# An antibody Fv against a bacterial DUF4041 domain-containing protein

The surface covered by this antibody is mostly helical, mixing exposed hydrophobic side chains with polar and charged ones, and it extends onto neighboring loops. It belongs to a bacterial DUF4041 domain-containing protein. All structures here are computer models, and all binding effects are predictions from scoring them rather than measurements.

Target sequence: MLDELADEFGYMQAGMELKKARERTRLMISTRTAATCDYVEAVRSMTAINFVADAFNGKVDTVLTNVKHDNYGTLAQQIKDAYALVNHLGKPFKDARILPEYLQARLEELHWATVAHELKMKEREWTCYI

Starting antibody: VH: EVQLVESGGGLVQPGGSLRLSCAASGFFIIINIMSWVRQAPGKGLEWVATIFSDVDEIYYLDSVKGRFTISRDSSKNTLYLQMNSLRAEDTAVYYCAPLFSWPSNYWGQGTLVTVSS VL: DIQMTQSPSSLSASVGDRVTITCKASQNVKALLAWYQQKPGKAPKTLIYLAKLLATGVPSRFSGSGSGTDFTLTISSLQPEDFATYFCLQILSYPRTFGQGTKVEIK

Here is the predicted structure of the unmutated complex.
Amino acid sequence: MLDELADEFGYMQAGMELKKARERTRLMISTRTAATCDYVEAVRSMTAINFVADAFNGKVDTVLTNVKHDNYGTLAQQIKDAYALVNHLGKPFKDARILPEYLQARLEELHWATVAHELKMKEREWTCYI
Amino acid sequence: EVQLVESGGGLVQPGGSLRLSCAASGFFIIINIMSWVRQAPGKGLEWVATIFSDVDEIYYLDSVKGRFTISRDSSKNTLYLQMNSLRAEDTAVYYCAPLFSWPSNYWGQGTLVTVSS
Amino acid sequence: DIQMTQSPSSLSASVGDRVTITCKASQNVKALLAWYQQKPGKAPKTLIYLAKLLATGVPSRFSGSGSGTDFTLTISSLQPEDFATYFCLQILSYPRTFGQGTKVEIK
Repeated sequence: MLDELADEFGYMQAGMELKKARERTRLMISTRTAATCDYVEAVRSMTAINFVADAFNGKVDTVLTNVKHDNYGTLAQQIKDAYALVNHLGKPFKDARILPEYLQARLEELHWATVAHELKMKEREWTCYI
Repeated sequence: EVQLVESGGGLVQPGGSLRLSCAASGFFIIINIMSWVRQAPGKGLEWVATIFSDVDEIYYLDSVKGRFTISRDSSKNTLYLQMNSLRAEDTAVYYCAPLFSWPSNYWGQGTLVTVSS
Repeated sequence: DIQMTQSPSSLSASVGDRVTITCKASQNVKALLAWYQQKPGKAPKTLIYLAKLLATGVPSRFSGSGSGTDFTLTISSLQPEDFATYFCLQILSYPRTFGQGTKVEIK
């Protein structure tokens, strides 16, 4: 899957797509659209949202530091497990939860980070012969 | 440059079936949230279905649930909409779009489905 | 389900006019709202995402504002090519729901 993506786009396109994915993540965080809850009162709502978002992002950011050759599937599962755990723990706080669209955004970030890593390793091999 | 091209529309009798395709280039369907949106002649836009990529979630408009199936084929970078038990009210232009994938959000040109006897 | 209500349903304006279209959600959709432009016989085109951010290639005369339930699309100086129907879409919850559309006609 990721090797097929790398073949279709080339390494410079993969870097551009990773940049787009990271910007989407930043925008969802800054616009507070990564998570939601059912509190009506603004301060309680923001507190609950910030808790689940920080918990999830902390776990995801750690997973993203571990990108290596051929480990996308393992890392993607760790992100999905974090999503399930954080949303389970958020239920008592008026269903504070990460939105599935945000999970998808972080998985897309992982996709492109893995593709960019693969292509950069190929570029270094190529450059060593010249 | 991103291109989304829908195909598979046509004239079909009520109760019939069609499969719509959305082929993508410059854009990966397999790693994006993809949607079908339809527009009846002279009417507004109506969301039909959404499929997530790595999340095992699929959503349908209530009136098409059980009759329509959204799917994708990663080897062909293609999104599908299987439409069964078609009704006159399903007559519309059908678009594929990654409604959530910003800032580069493109729509296909649409494919017309006409359901009439 | 979240209902999206646009106003006005249609309007006529002259080139150079400031045009304002509103979209009201029946429930809080945060900033998860987009605006689309559709010209007759053409596919929709994304204008605004996350309530206020311009999509790629969209002229700066377009702007979006609002959060929660009340949203506004503004065209600061209407151009002849802006003759179209405009739709809002909420993407917070399923089913995804569009507003009914606002037709903008150039006098």

Numbering runs sequentially along each chain and follows no antibody convention. Residues labeled heavy-chain or light-chain are the antibody's. Each trial is compared with the current lead, initially the starting design.

## Trial 1. Light-chain position 30

The first replacement is light-chain lysine 30 to arginine, in CDR-L1, where the lysine rests against target Thr36. Predicted binding is greatly improved, and the variant becomes the current lead. The arginine hydrogen-bonds to target Thr36, Ser45 and the backbone of Cys37. Its broad guanidinium group probably bridges acceptors that lysine's single amino group cannot span.

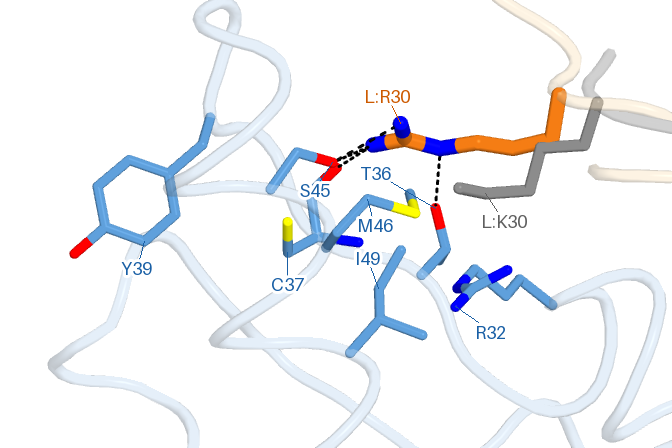
Light-chain lysine 30 (gray) to arginine (orange), with target residues in blue, including Thr36, Cys37 and Ser45. Each close-up shows one of several predicted models, with close polar atoms joined by dashes; the text goes by what most predictions agree on, which may be fewer bonds.

## Trial 2. Heavy-chain positions 31, 33 and 53

Three heavy-chain replacements come together: isoleucine 31 to aspartate and isoleucine 33 to tyrosine in CDR-H1, and serine 53 to threonine in CDR-H2. All three original residues contact target Gln104; the first also lies against target His111 and Trp112, and the second against Glu101.

The combination is predicted to be severely damaging and is discarded. The model cannot place the antibody reliably. A charge on an aromatic patch could be costly, but no single replacement can be blamed.

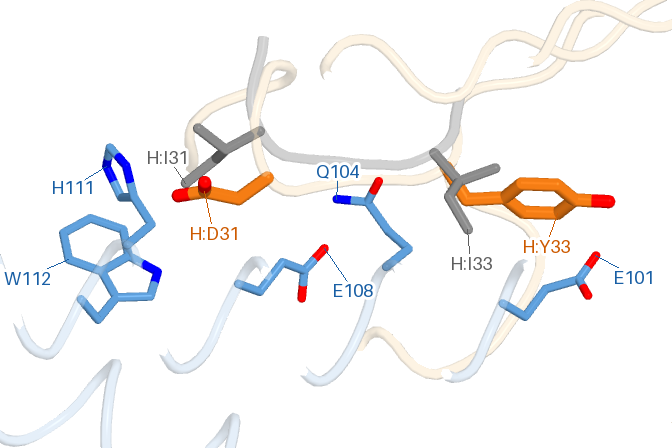
Heavy-chain isoleucine 31 to aspartate and isoleucine 33 to tyrosine, laid onto the earlier pose beside target Glu101, Gln104, His111 and Trp112.

## Trial 3. Heavy-chain position 32

Heavy-chain asparagine 32 to tyrosine alters a CDR-H1 residue that only grazes target Gln104 and Glu108. The variant is far inferior by the score, so the current lead stands. No dependable binding arrangement emerges, leaving the cause uncertain.

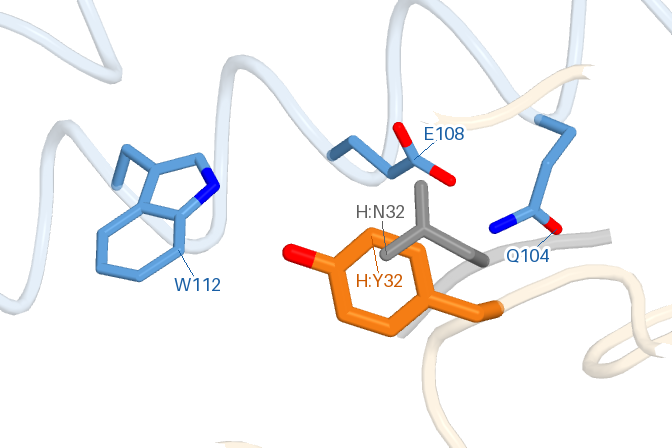
Heavy-chain asparagine 32 to tyrosine, with target Gln104, Glu108 and Trp112.

## Trial 4. Heavy-chain position 54

In CDR-H2, heavy-chain aspartate 54 to leucine replaces a residue that hydrogen-bonds to target Tyr72, touches Leu107 and forms backbone hydrogen bonds with Lys80 and Gln104. This is predicted to be advantageous and is carried forward.

The leucine keeps the bond to target Gln104 and nestles against that residue, Leu107 and Glu108. Another backbone bond to Gln104 passes from heavy-chain Ser53 to Val55. A well-fitting nonpolar side chain seems to be worth more here than the lost polar contacts.

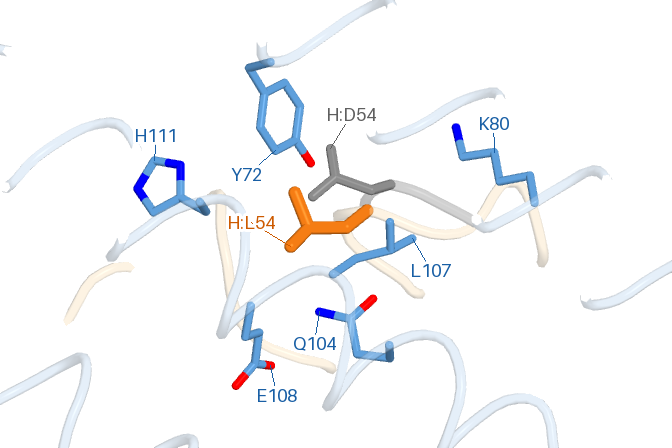
Heavy-chain aspartate 54 to leucine, with target Tyr72, Lys80, Gln104, Leu107 and Glu108.

## Trial 5. Heavy-chain position 32

Heavy-chain asparagine 32 to tyrosine is now tested alongside heavy-chain Leu54, with the asparagine still at the fringe of target Gln104 and Glu108. Predicted binding is sharply reduced, and the asparagine stays. The tyrosine meets target Glu108, while light-chain Arg30 loses its hydrogen bond to target Thr36. Both tests suggest that the ring is too bulky to fit without disturbing the interface.

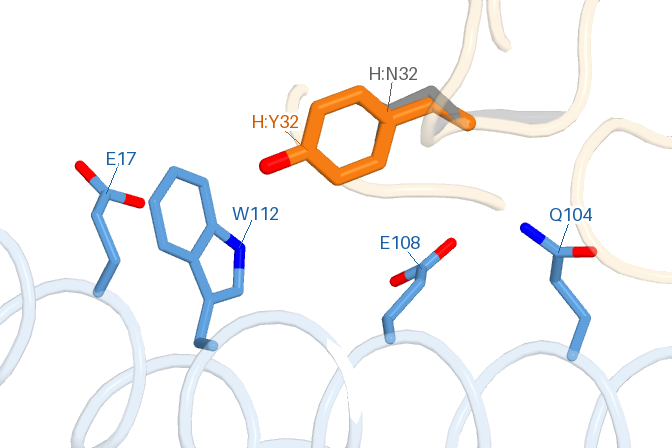
Heavy-chain asparagine 32 to tyrosine, with target Glu17, Gln104, Glu108 and Trp112.

## Trial 6. Heavy-chain position 102

Heavy-chain tryptophan 102 to tyrosine shrinks a CDR-H3 ring that leans on target Arg24 and Met28. The replacement is predicted to be tolerated, without clear gain, and is not adopted. The tyrosine contacts target Leu27 and makes a backbone hydrogen bond with Arg24, apparently an even trade.

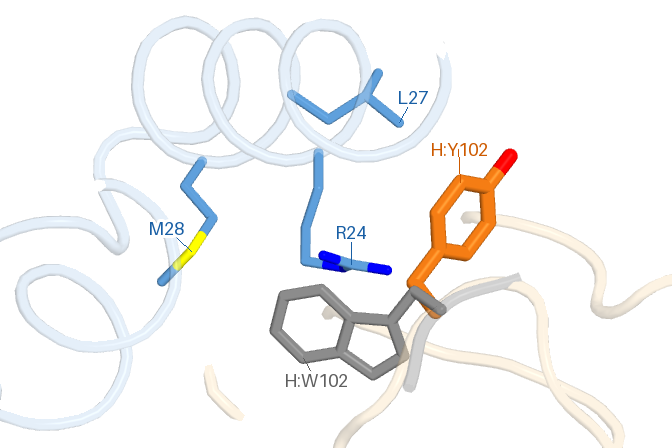
Heavy-chain tryptophan 102 to tyrosine, with target Arg24, Leu27 and Met28.

## Trial 7. Heavy-chain position 54

Heavy-chain leucine 54 to valine shortens the side chain lying against target Gln104, Leu107 and Glu108. By the score, the result is far inferior, and leucine is retained.

The antibody shifts, bringing the valine against target Lys80 and Leu107. Despite new contacts near target Pro100, heavy-chain Phe28 leaves target Trp112, and heavy-chain Ile31 loses its hold on target Gln104 and His111. Valine's shorter reach, or its branching next to the backbone, may be responsible.

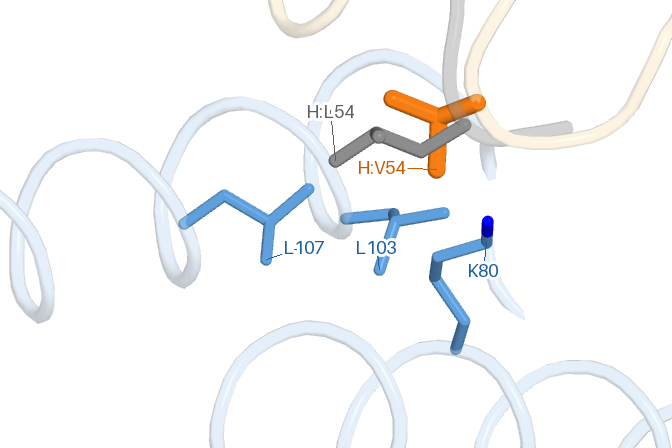
Heavy-chain leucine 54 to valine, with the old antibody laid onto the new pose beside target Lys80, Leu103 and Leu107.

## Trial 8. Heavy-chain positions 54, 55 and 100

This trial combines heavy-chain leucine 54 to glycine, valine 55 to serine and, in CDR-H3, phenylalanine 100 to tyrosine. The leucine and valine together cover target Leu103, Gln104, Leu107 and Glu108, while the phenylalanine touches Glu101.

Predicted binding is greatly reduced, and the set is dropped. The modeled placement is too uncertain to interpret. Losing nonpolar surface from CDR-H2 is a plausible cause, though the individual effects cannot be separated.

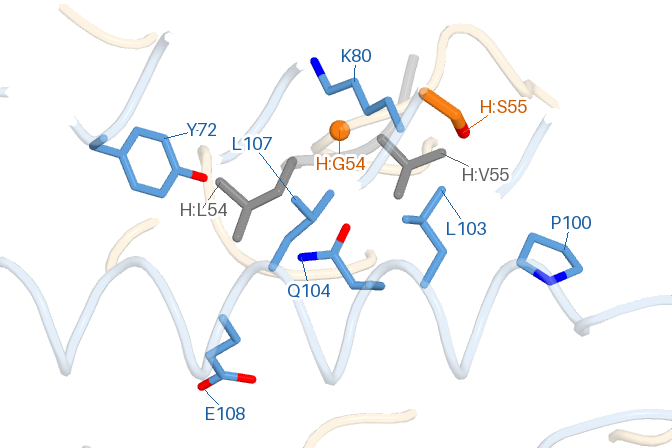
Heavy-chain leucine 54 to glycine and valine 55 to serine, with target Leu103, Gln104, Leu107 and Glu108.

## Trial 9. Heavy-chain position 59

Heavy-chain tyrosine 59 to leucine changes a CDR-H2 residue that just brushes target Pro100. It is predicted to be damaging, and the current lead is kept. The leucine makes no lasting target contact. Heavy-chain Asp56 gains a salt bridge to target Lys80, but heavy-chain Phe52 parts from target Gln104. The tyrosine may therefore help position its loop.

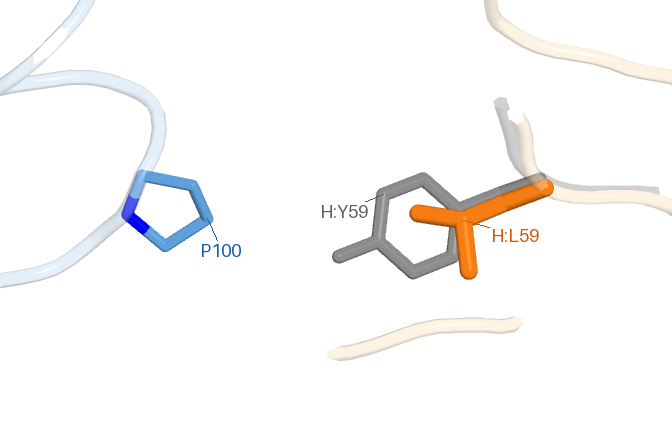
Heavy-chain tyrosine 59 to leucine, with target Pro100.

## Trial 10. Heavy-chain position 54

Heavy-chain leucine 54 to isoleucine preserves size but moves the branch point of the side chain facing target Gln104, Leu107 and Glu108. The replacement is predicted to be strongly damaging and is set aside.

As with valine, the antibody shifts and the new residue settles against target Lys80 and Leu107. Heavy-chain Phe28 and Ile31 both lose target Trp112. Valine and isoleucine each branch at the beta carbon, which suggests that shape matters here beyond hydrophobicity.

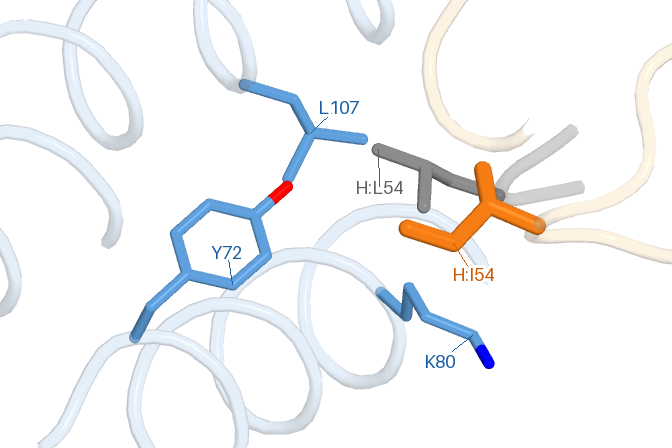
Heavy-chain leucine 54 to isoleucine, with the old antibody laid onto the new pose beside target Tyr72, Lys80 and Leu107.

## Trial 11. Heavy-chain positions 31 and 55, light-chain position 32

Heavy-chain isoleucine 31 to valine and valine 55 to isoleucine accompany light-chain leucine 32 to histidine, in CDR-L1. The original residues contact, respectively, target Gln104, His111 and Trp112; Leu103 and Gln104; and Thr33. The variant is superior by the score and becomes the current lead.

Heavy-chain Val31 and light-chain His32 keep their predecessors' partners. Heavy-chain Ile55 stays on target Leu103 and reaches Pro100, giving up the backbone bond to Gln104. The fit may be subtly better, but the gain cannot be assigned to any one replacement.

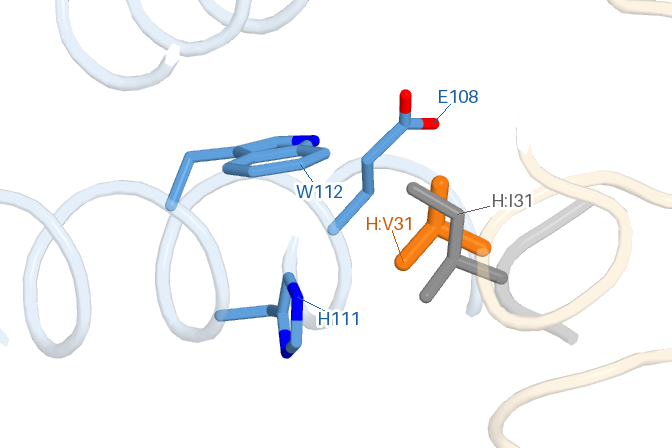
Heavy-chain isoleucine 31 to valine, with target Glu108, His111 and Trp112.

## Trial 12. Light-chain position 32

Light-chain histidine 32 to phenylalanine puts a larger, nonpolar ring beside target Thr33. Predicted binding is reduced, so histidine remains. The phenylalanine touches both target Thr33 and Leu99, and these contacts do not explain the decline.

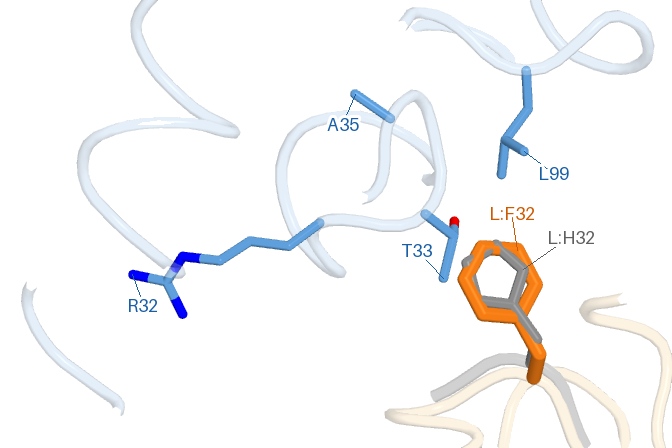
Light-chain histidine 32 to phenylalanine, with target Thr33 and Leu99.

## Trial 13. Heavy-chain position 52

Heavy-chain phenylalanine 52 to tyrosine adds a hydroxyl to a CDR-H2 ring lying over target Pro100, Glu101 and Gln104. Predicted binding is essentially unchanged, and the current lead stands. The tyrosine hydrogen-bonds to target Glu101, but light-chain Tyr94 loses its own bond to that residue. Heavy-chain Ser53 and Leu54 also lose bonds, to target Gln104 and Lys80 respectively. Gains and losses appear to cancel.

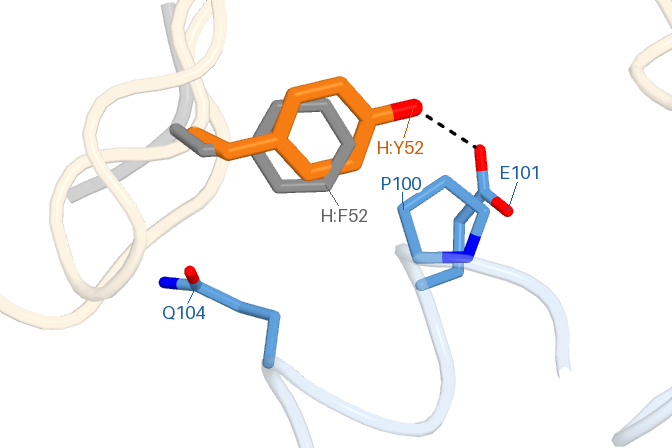
Heavy-chain phenylalanine 52 to tyrosine, with target Pro100, Glu101 and Gln104.

## Trial 14. Light-chain position 53

In CDR-L2, light-chain leucine 53 to tyrosine enlarges a residue that meets target Leu27. The replacement is predicted to be tolerated but offers no clear advantage and is not kept. The ring retains that contact and extends to target Thr31, suggesting that there is room here but little to gain.

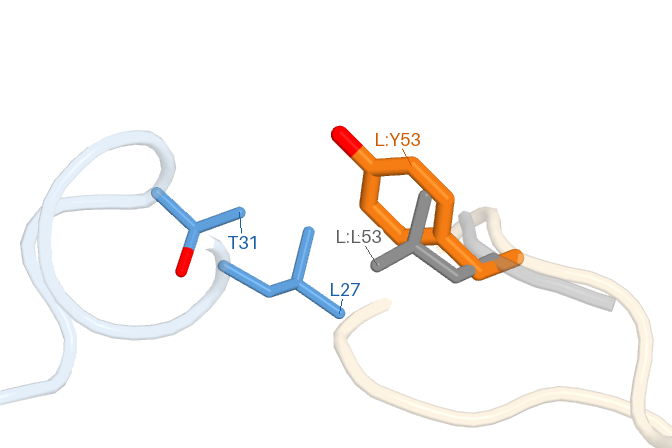
Light-chain leucine 53 to tyrosine, with target Leu27 and Thr31.

## Trial 15. Heavy-chain position 54

Heavy-chain leucine 54 to tryptophan introduces a large ring where the leucine contacts target Gln104, Leu107 and Glu108 and forms backbone hydrogen bonds with Lys80 and Gln104. The variant is markedly inferior by the score and is rejected.

The tryptophan spreads over target Lys80, Leu103, Gln104 and Leu107, but the backbone bonds disappear. Heavy-chain Val31 also loses target Trp112, and light-chain Arg30 its bond to target Ser45. The ring is probably too large for the site.

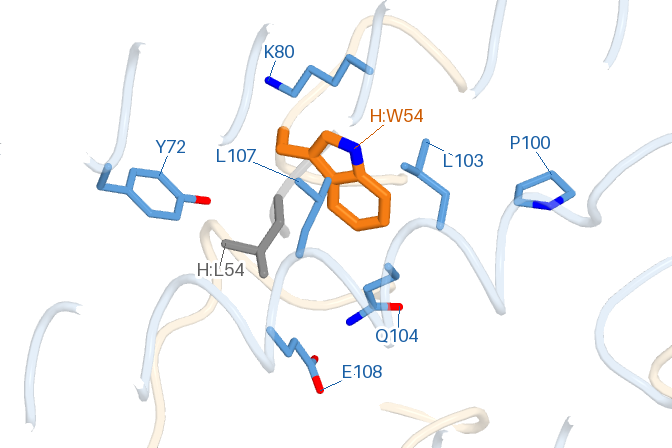
Heavy-chain leucine 54 to tryptophan, with target Lys80, Leu103, Gln104 and Leu107.

## The resulting design

The best design comes from trial 11 and carries light-chain Arg30 and His32 with heavy-chain Val31, Leu54 and Ile55. Its interface is modeled with confidence, and its predicted binding is greatly improved over the start.

Final antibody: VH: EVQLVESGGGLVQPGGSLRLSCAASGFFIIVNIMSWVRQAPGKGLEWVATIFSLIDEIYYLDSVKGRFTISRDSSKNTLYLQMNSLRAEDTAVYYCAPLFSWPSNYWGQGTLVTVSS VL: DIQMTQSPSSLSASVGDRVTITCKASQNVRAHLAWYQQKPGKAPKTLIYLAKLLATGVPSRFSGSGSGTDFTLTISSLQPEDFATYFCLQILSYPRTFGQGTKVEIK

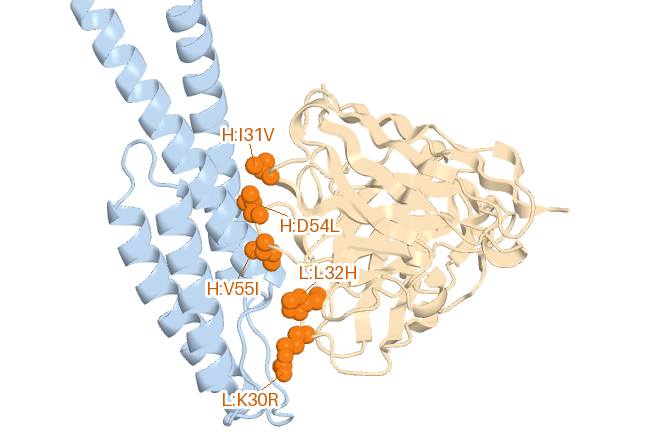
The whole final complex, with the target pale blue, the antibody pale orange and the side chains that differ from the start as orange spheres.

## What the target wants

The predictions most clearly favor light-chain Arg30, donating hydrogen bonds around target Thr36, Cys37 and Ser45, and heavy-chain Leu54, fitted against target Gln104, Leu107 and Glu108.

The favored models also hold target Gln104 with hydrogen bonds from CDR-H1 and CDR-H2, and cover target Trp112 with the nonpolar heavy-chain Phe28 and Val31. Heavy-chain Ile55 lies over target Pro100 and Leu103, while light-chain Tyr94 and Arg96 give target Glu101 a hydrogen bond and a salt bridge. Tyrosine is tolerated at heavy-chain positions 52 and 102 and light-chain position 53.

The predictions disfavor beta-branched or very large residues at heavy-chain position 54, tyrosine at heavy-chain position 32, leucine in place of heavy-chain Tyr59, and phenylalanine in place of light-chain His32. Overall, they favor side chains that fit their own site while leaving the rest of the interface seated.